Designing a minibinder for a Solanaceae PORR domain

A proline flanked by nonpolar side chains marks the spot where both helices of a 63-residue minibinder meet their target, a PORR domain-containing protein from Solanaceae. The sequence used here may be a single domain of that protein.

Target sequence: MEMFRIAPSLFRTSEKKIRLGLEFFLGTVKLTESTLVQHPSLLMFSMEKRVIPRYKVLQLIKSKKLVKKEPSFYSAICFREHVFLEKYVLRFPESAEELLMAYKVHSLDVGEE

Starting binder: NNSSLSSSESRIERVYDKIKEYQELFEKYGEEVDDEFVEFYKDNDELDVGMRIYFDFFKSKIQ

The predicted pose of the binder on its target:
Amino acid sequence: MEMFRIAPSLFRTSEKKIRLGLEFFLGTVKLTESTLVQHPSLLMFSMEKRVIPRYKVLQLIKSKKLVKKEPSFYSAICFREHVFLEKYVLRFPESAEELLMAYKVHSLDVGEE
Amino acid sequence: NNSSLSSSESRIERVYDKIKEYQELFEKYGEEVDDEFVEFYKDNDELDVGMRIYFDFFKSKIQ
């Protein structure tokens, strides 16, 4: 039964954890069902270390109107750390300190690695 | 369409059922993902694409 030598952790994620993620994505972020069905990998990322901190940065970008077109939530979660920081924090130098603080506060709250 | 508040639990159940289908696909086809398919995706420096490789592979199988 060695089906998955590099099998994704989604197969080992409990029903309870999957449902909690769905509540956040559908209820708080307000993604569409279609987006989640097409991108189930969103459920693989740490809520405390990646999803929530990055979501808070995106919310702040929106509230400050730093961009005309809202960036893709899926892309923002999927970028490697340095790319995320370049595109969503350092790109806005007048706001970068505030954006980084919002990002780091959530990372510190969950014991960032 | 439906009120999002009155149907939020229905949306969760619909998406969860789809996730279960993907889990079953991993059980059936997970060993079929080969190095050539993984190699196509692994050079993407910008995206953390590990799970996407598997989901894209399975989508190609069920077309």
């Amino acid at each position: 039964m060695e089906m998955f030598r590099i099998a994704p952790s989604l197969f080992r994620t409990s029903e309870k954890k999957i449902r909690l993620g769905l509540e956040f994505f559908l209820g708080t972020v307000k993604l569409t069902e279609s987006t989640l069905v097409q991108h189930p990998s969103l459920l693989m990322f740490s809520m405390e270390k990646r999803v929530i901190p990055r979501y808070k940065v995106l919310q702040l970008i929106k509230s400050k109107k730093l961009v005309k077109k809202e960036p893709s939530f899926y892309s923002a979660i999927c970028f490697r750390e340095h790319v995320f920081l370049e595109k969503y924090v350092l790109r806005f130098p007048e706001s970068a300190e505030e954006l980084l603080m919002a990002y780091k506060v959530h990372s510190l709250d969950v014991g960032e690695e | 369409n439906n009120s999002s508040l009155s149907s939020s639990e229905s949306r969760i159940e619909r998406v969860y059922d789809k996730i279960k289908e993907y889990q079953e696909l991993f059980e059936k086809y997970g060993e079929e993902v080969d190095d050539e398919f993984v190699e196509f995706y692994k050079d993407n420096d910008e995206l953390d694409v590990g799970m996407r490789i598997y989901f894209d592979f399975f989508k190609s199988k069920i077309q």

All structures and binding changes are computed by a model that evaluates predicted interfaces; none is measured.

That proline is target Pro40. The binder's first helix runs past target Leu22, Glu33 and Phe11, a loop lies against Cys78 to Arg80, and the second helix reaches Ser41 and Met44. Mutations are always in the binder. Each variant is made from and compared with the parent sequence, meaning the best design so far.

1. Arg11, in the first helix, rests against target Leu26 and Glu33. What does Arg11→Trp do?

Prediction: The modelled interface deteriorates, and the variant cannot be placed reliably on the target. A bulky, neutral ring may be a poor substitute for a flexible cation beside a glutamate.

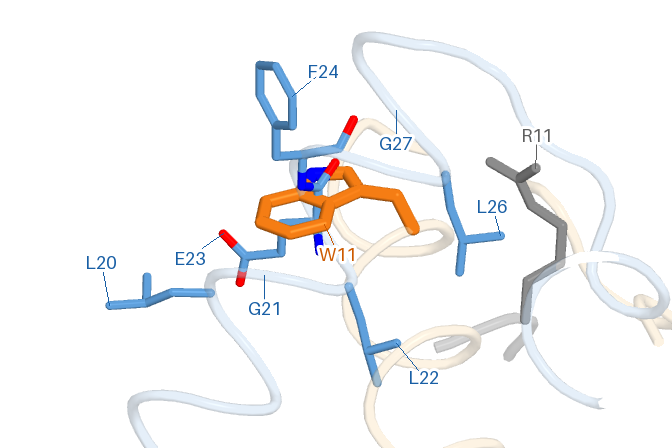
Arg11→Trp overlaid on the parent's pose near target Leu22, Glu23 and Leu26, with the old side chain gray, the new one orange and target residues blue. Each close-up shows one of several predicted models, with close polar atoms joined by dashes; only those that persist from model to model count as bonds in the text.

2. Lys28, also in the first helix, has no lasting contact with the target. How does Lys28→Phe fare?

Prediction: It comes out behind, with no dependable bound arrangement. The contacts do not explain the loss.

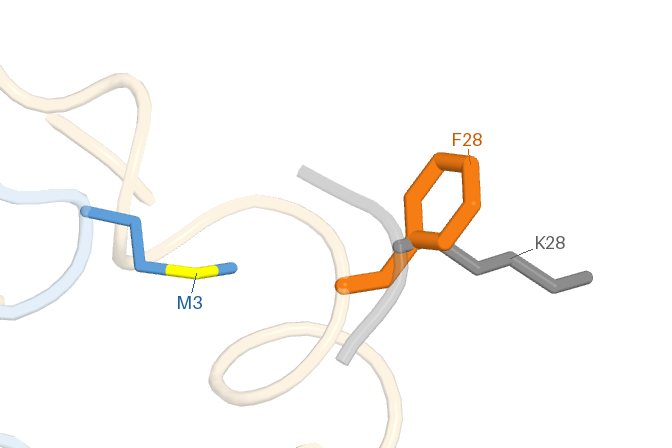
Lys28→Phe, shown with target Met3.

3. First-helix Phe26 nestles against target Phe4, Pro8 and Phe11. What follows from Phe26→Gln?

Prediction: Computed binding goes down, and the binder's position becomes uncertain. A polar amide probably cannot replace an aromatic ring among these nonpolar neighbors.

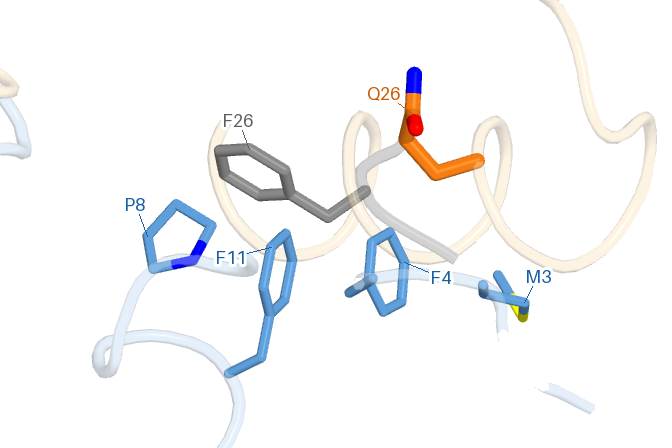
Phe26→Gln overlaid on the parent's pose, with target Phe4, Pro8 and Phe11.

4. First-helix Gln23 touches target Phe11 and hydrogen-bonds to the Leu10 backbone, while second-helix Arg52 grazes target Ser41 and Tyr74. What happens with Gln23→Met and Arg52→Pro together?

Prediction: The modelled interface improves, and both mutations enter the parent sequence. Met23 gives up the hydrogen bond but stays against target Phe11, and Pro52 settles onto target Ser41, Met44 and Phe45. Nonpolar side chains plausibly suit both patches, though neither mutation can be credited alone.

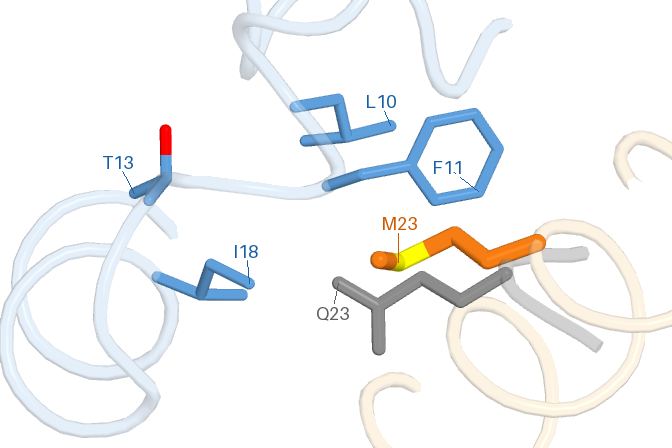
Gln23→Met beside target Leu10, Phe11 and Ile18.

5. Asp34, in the first helix, only brushes target Met1. What is the effect of Asp34→Arg?

Prediction: Computed binding goes up sharply, and Arg34 is carried forward. It has no persistent target partner. Elsewhere, binder Met51 gains target Met3 and binder Ile19 loses target Pro40. These shifts hardly explain so large a gain; reversing a charge in an acidic stretch of the binder may act indirectly.

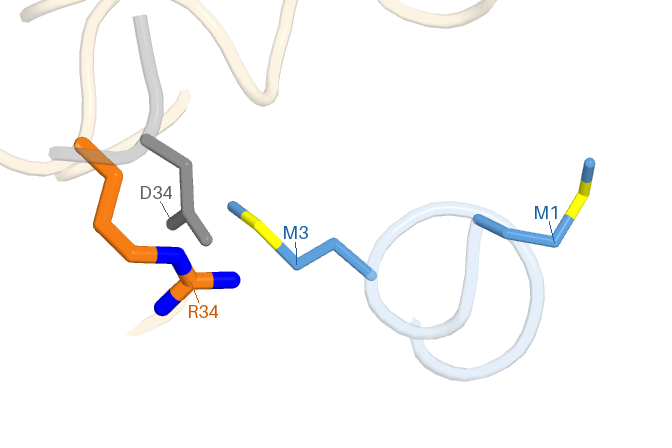
Asp34→Arg, shown with target Met1 and Met3.

6. Second-helix Tyr54 makes no consistent target contact in this parent. Does Tyr54→Val matter?

Prediction: The mutation is computed to be unfavorable, although Val54 reaches target Phe4. Valine branches close to the backbone and tends to suit helices poorly, which may outweigh the added contact.

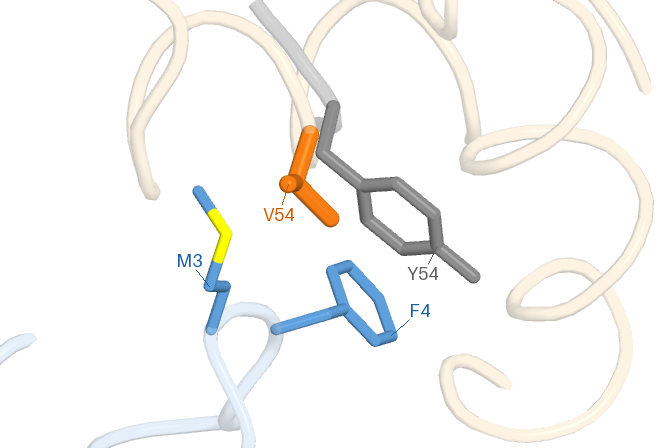
Tyr54→Val near target Met3 and Phe4.

7. Glu13, in the first helix, forms a salt bridge with target Arg19. How does Glu13→Asp compare?

Prediction: Computed binding is essentially unchanged, and the parent sequence stays. Asp13 makes the same bridge, suggesting that either length of acid can reach the arginine.

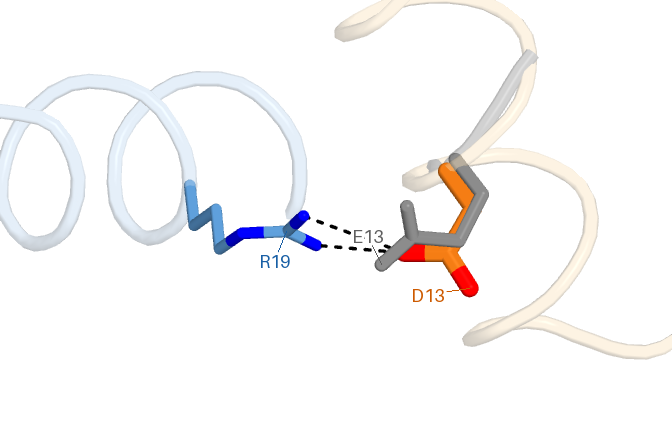
Glu13→Asp beside target Arg19.

8. First-helix Tyr16 lies on target Glu15, Ile18, Arg19 and Leu22. Second-helix Asp56 touches target His39 and hydrogen-bonds to Ser41 and Tyr74. What do Tyr16→Met and Asp56→Asn do?

Prediction: The variant comes out level and is not kept. Both new residues retain the old contacts, and binder Lys20 gains a salt bridge to target Glu15. Methionine seems to supply similar packing, and the amide similar hydrogen bonds.

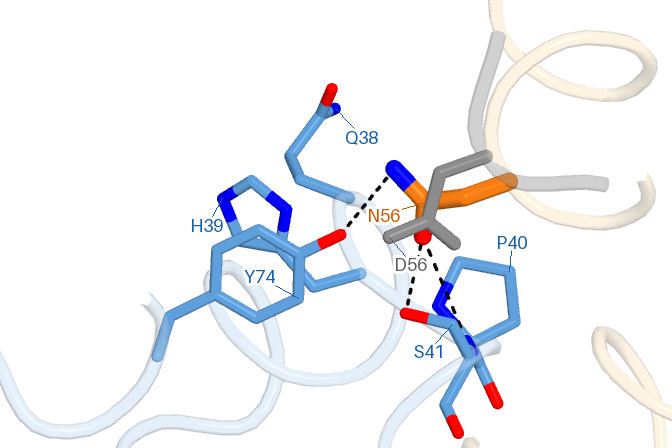
Asp56→Asn among target His39, Ser41 and Tyr74.

9. Met51, early in the second helix, leans on target Met3. What comes of Met51→Gly?

Prediction: Modelled binding holds steady, so Met51 remains. Gly51 forms a backbone-to-backbone hydrogen bond with target Ile6, which may offset the missing side chain.

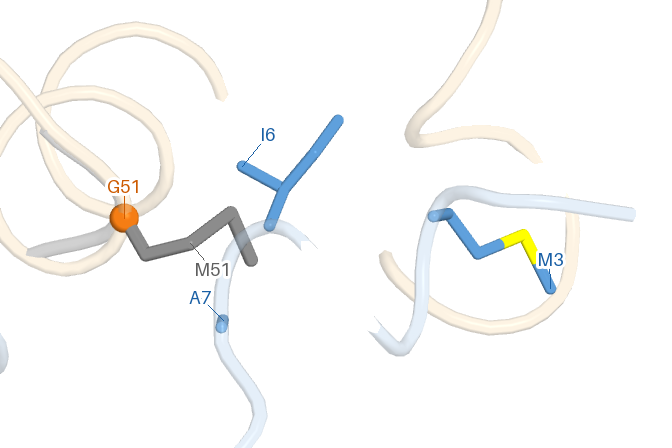
Met51→Gly with target Met3, Ile6 and Ala7.

10. Binder Arg11 still lies against target Leu26 and Glu33. How does Arg11→Tyr perform?

Prediction: It is predicted to diminish binding, even though Tyr11 touches the same residues. Both tyrosine and tryptophan remove a positive charge near target Glu33, a plausible shared cause.

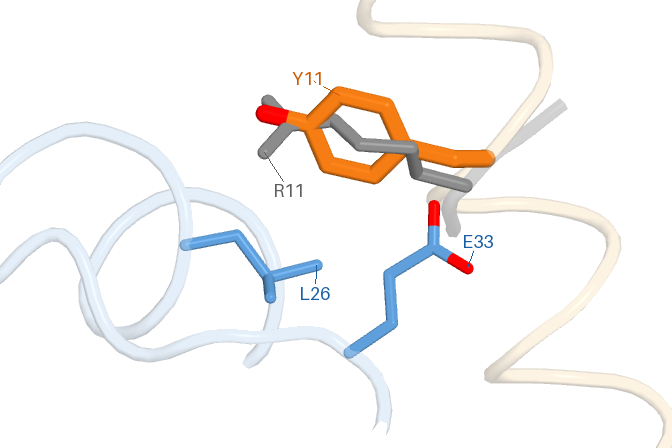
Arg11→Tyr beside target Leu26 and Glu33.

11. In the first helix, Arg14 forms a salt bridge with target Glu33, while Glu27 has no regular target partner. What results from Arg14→His with Glu27→Arg?

Prediction: Computed binding stays about the same, and neither mutation is adopted. His14 only skims target Glu33, and Arg27 finds no stable contact. The bridge may be dispensable, unless the two changes cancel.

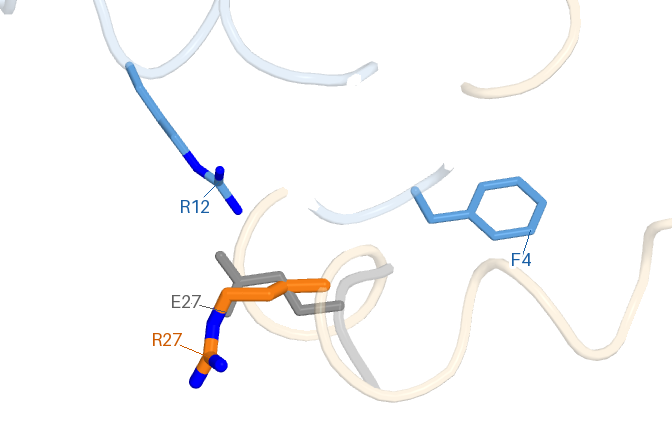
Glu27→Arg, shown with target Phe4 and Arg12.

12. What if binder Arg14, bridged to target Glu33, changes alone through Arg14→Asn?

Prediction: The modelled interface is about as good as before, and the parent sequence stands. Asn14 scarcely reaches target Glu33, strengthening the inference that this bridge adds little.

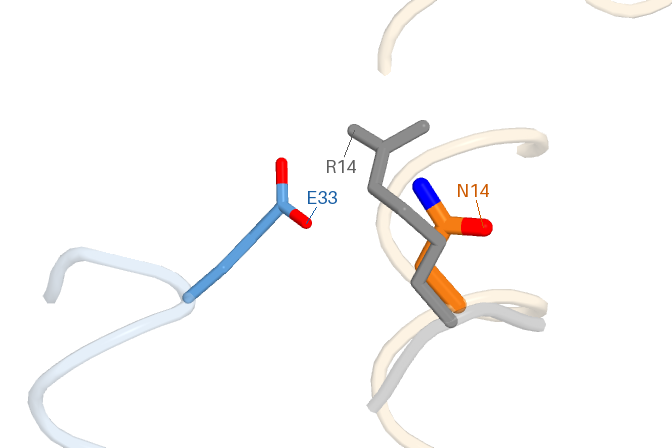
Arg14→Asn near target Glu33.

13. Binder Phe26 contacts target Phe4 in the current parent. Where does Phe26→Ile rank?

Prediction: It falls behind the parent sequence. Ile26 has no sustained target contact. Taken with the glutamine variant, this suggests that the ring's reach and shape matter, beyond its being nonpolar.

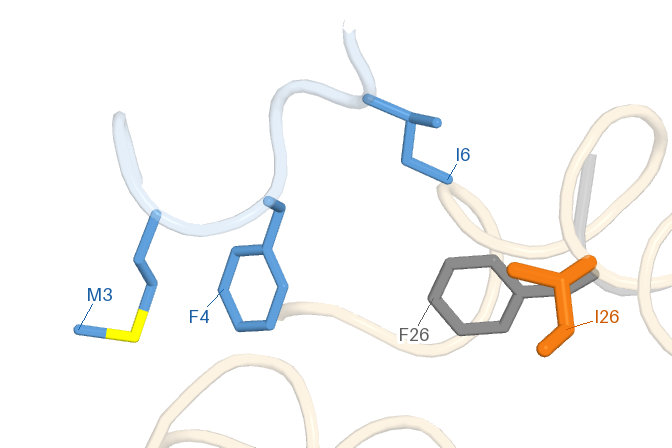
Phe26→Ile with target Met3, Phe4 and Ile6.

14. Binder Tyr16 covers target Glu15, Ile18, Arg19 and Leu22, and binder Met23 meets target Phe11. What about Tyr16→Val plus Met23→Asp?

Prediction: The pair is computed to be unfavorable. Val16 touches only target Phe11 and Arg19. Asp23 sits against target Ser9, Leu10 and Phe11, hydrogen-bonding to Ser9 and the Leu10 backbone. Lost bulk, a charge in greasy surroundings, or both could be responsible.

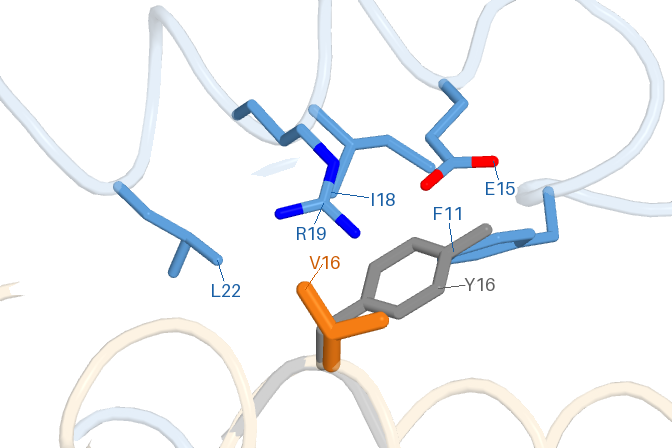
Tyr16→Val among target Phe11, Glu15, Ile18, Arg19 and Leu22.

15. Lys59, late in the second helix, touches target Val37. What does Lys59→Val bring?

Prediction: It is expected to boost binding and joins the parent sequence. Val59 rests on target Pro40, as binder Ile19 now does again, and binder Met23 reaches target Leu10. A compact hydrocarbon probably matches the proline ring better than a long, charged chain.

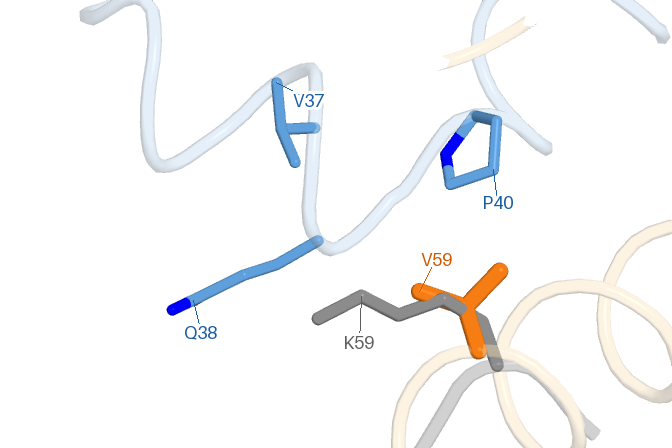
Lys59→Val beside target Val37, Gln38 and Pro40.

16. Binder Met51 now spans target Met3, Ile6, Ala7 and Pro8, and binder Tyr54 also touches that Met3. How do Met51→Pro and Tyr54→Ala fare?

Prediction: The modelled interface deteriorates severely, leaving no trustworthy placement. Glycine is tolerated at binder position 51 in an earlier parent, so the cause may be a rigid proline next to Pro52, the missing tyrosine ring, or both.

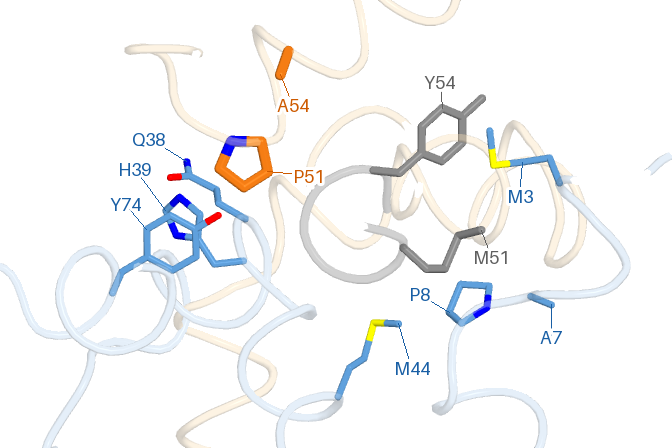
Met51→Pro and Tyr54→Ala overlaid on the parent's pose, with target Met3, Ala7, Pro8 and Met44.

17. With binder Met51 on that same stretch, from target Met3 to Pro8, what does Met51→Gln do?

Prediction: Computed binding barely moves, and methionine is retained. Gln51 hydrogen-bonds to the backbone of target Arg5. As with glycine, a polar contact may stand in for packing.

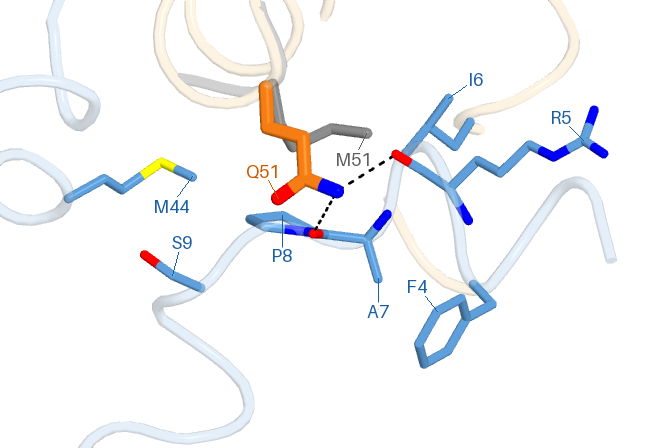
Met51→Gln near target Arg5, Ile6, Ala7 and Pro8.

18. Binder Arg11 adjoins target Leu26 and Glu33, and second-helix Ile53 sits on target Cys78. What happens when Arg11→Tyr accompanies Ile53→His?

Prediction: The variant comes out far behind. Tyr11 keeps only target Glu33, His53 stays on target Cys78, and binder Glu46 loses a salt bridge to target Lys87. The drop exceeds that for Arg11→Tyr alone, hinting that the more polar histidine adds a cost, although the parents differ.

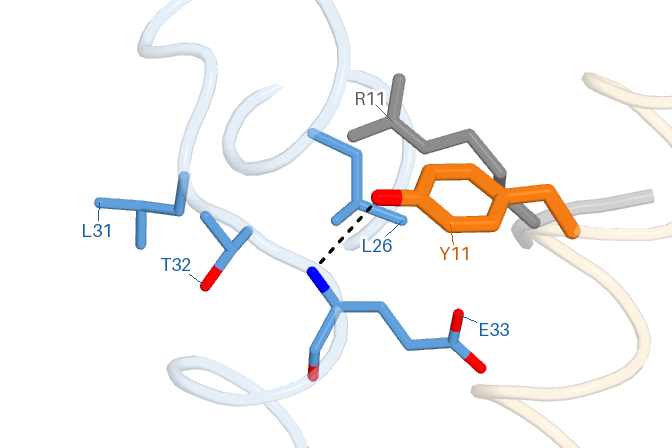
Arg11→Tyr with target Leu26, Leu31, Thr32 and Glu33.

19. In the first helix, Val15 fits among target Leu22, Glu33 and Val37, and Glu31 touches target Phe4. What is the effect of Val15→Glu with Glu31→Lys?

Prediction: Computed binding goes down steeply. Glu15 of the binder presses on target Leu22 and Leu26 and brings its negative charge close to target Glu33, while binder Lys31 holds no steady contact. Repulsion and charge burial are likely contributors, but the two mutations are not separated.

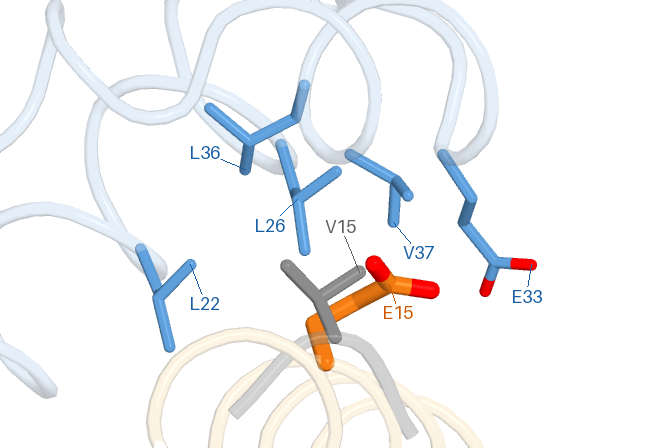
Val15→Glu among target Leu22, Leu26, Glu33 and Val37.

The best design overall is variant 15, which carries Gln23→Met, Asp34→Arg, Arg52→Pro and Lys59→Val. It comes out far ahead of the start in the prediction, with a confidently modelled interface.

Final binder: NNSSLSSSESRIERVYDKIKEYMELFEKYGEEVRDEFVEFYKDNDELDVGMPIYFDFFVSKIQ

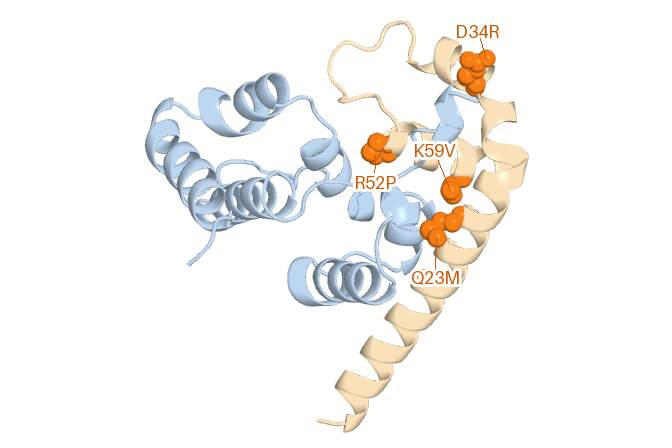
The final complex, with the target pale blue, the binder pale orange and side chains that differ from the start as orange spheres.

Against this target, the predictions favor a first helix with a largely nonpolar face: Val15 against target Leu22 and Val37, a large side chain at position 16, and Met23 and an aromatic Phe26 beside target Phe11. Arginine is preferred to aromatics at binder position 11, and to aspartate at 34 despite having no steady contact there. The binder's loop from Glu46 to Asp48, never varied, supplies backbone hydrogen bonds and salt bridges to target Lys87 and Arg50.

In the second helix, the predictions favor Pro52 (tested only alongside Met23) on target Met44 and Phe45, retention of Ile53 and Tyr54, a hydrogen-bonding side chain at 56, and Val59 on target Pro40. Binder positions 13, 14 and 51 tolerate some change. The changes to avoid are removing the rings at binder positions 26 and 54 and placing phenylalanine at 28. On the weaker evidence of paired mutations, so are acids at 15 and 23, proline at 51 and histidine at 53.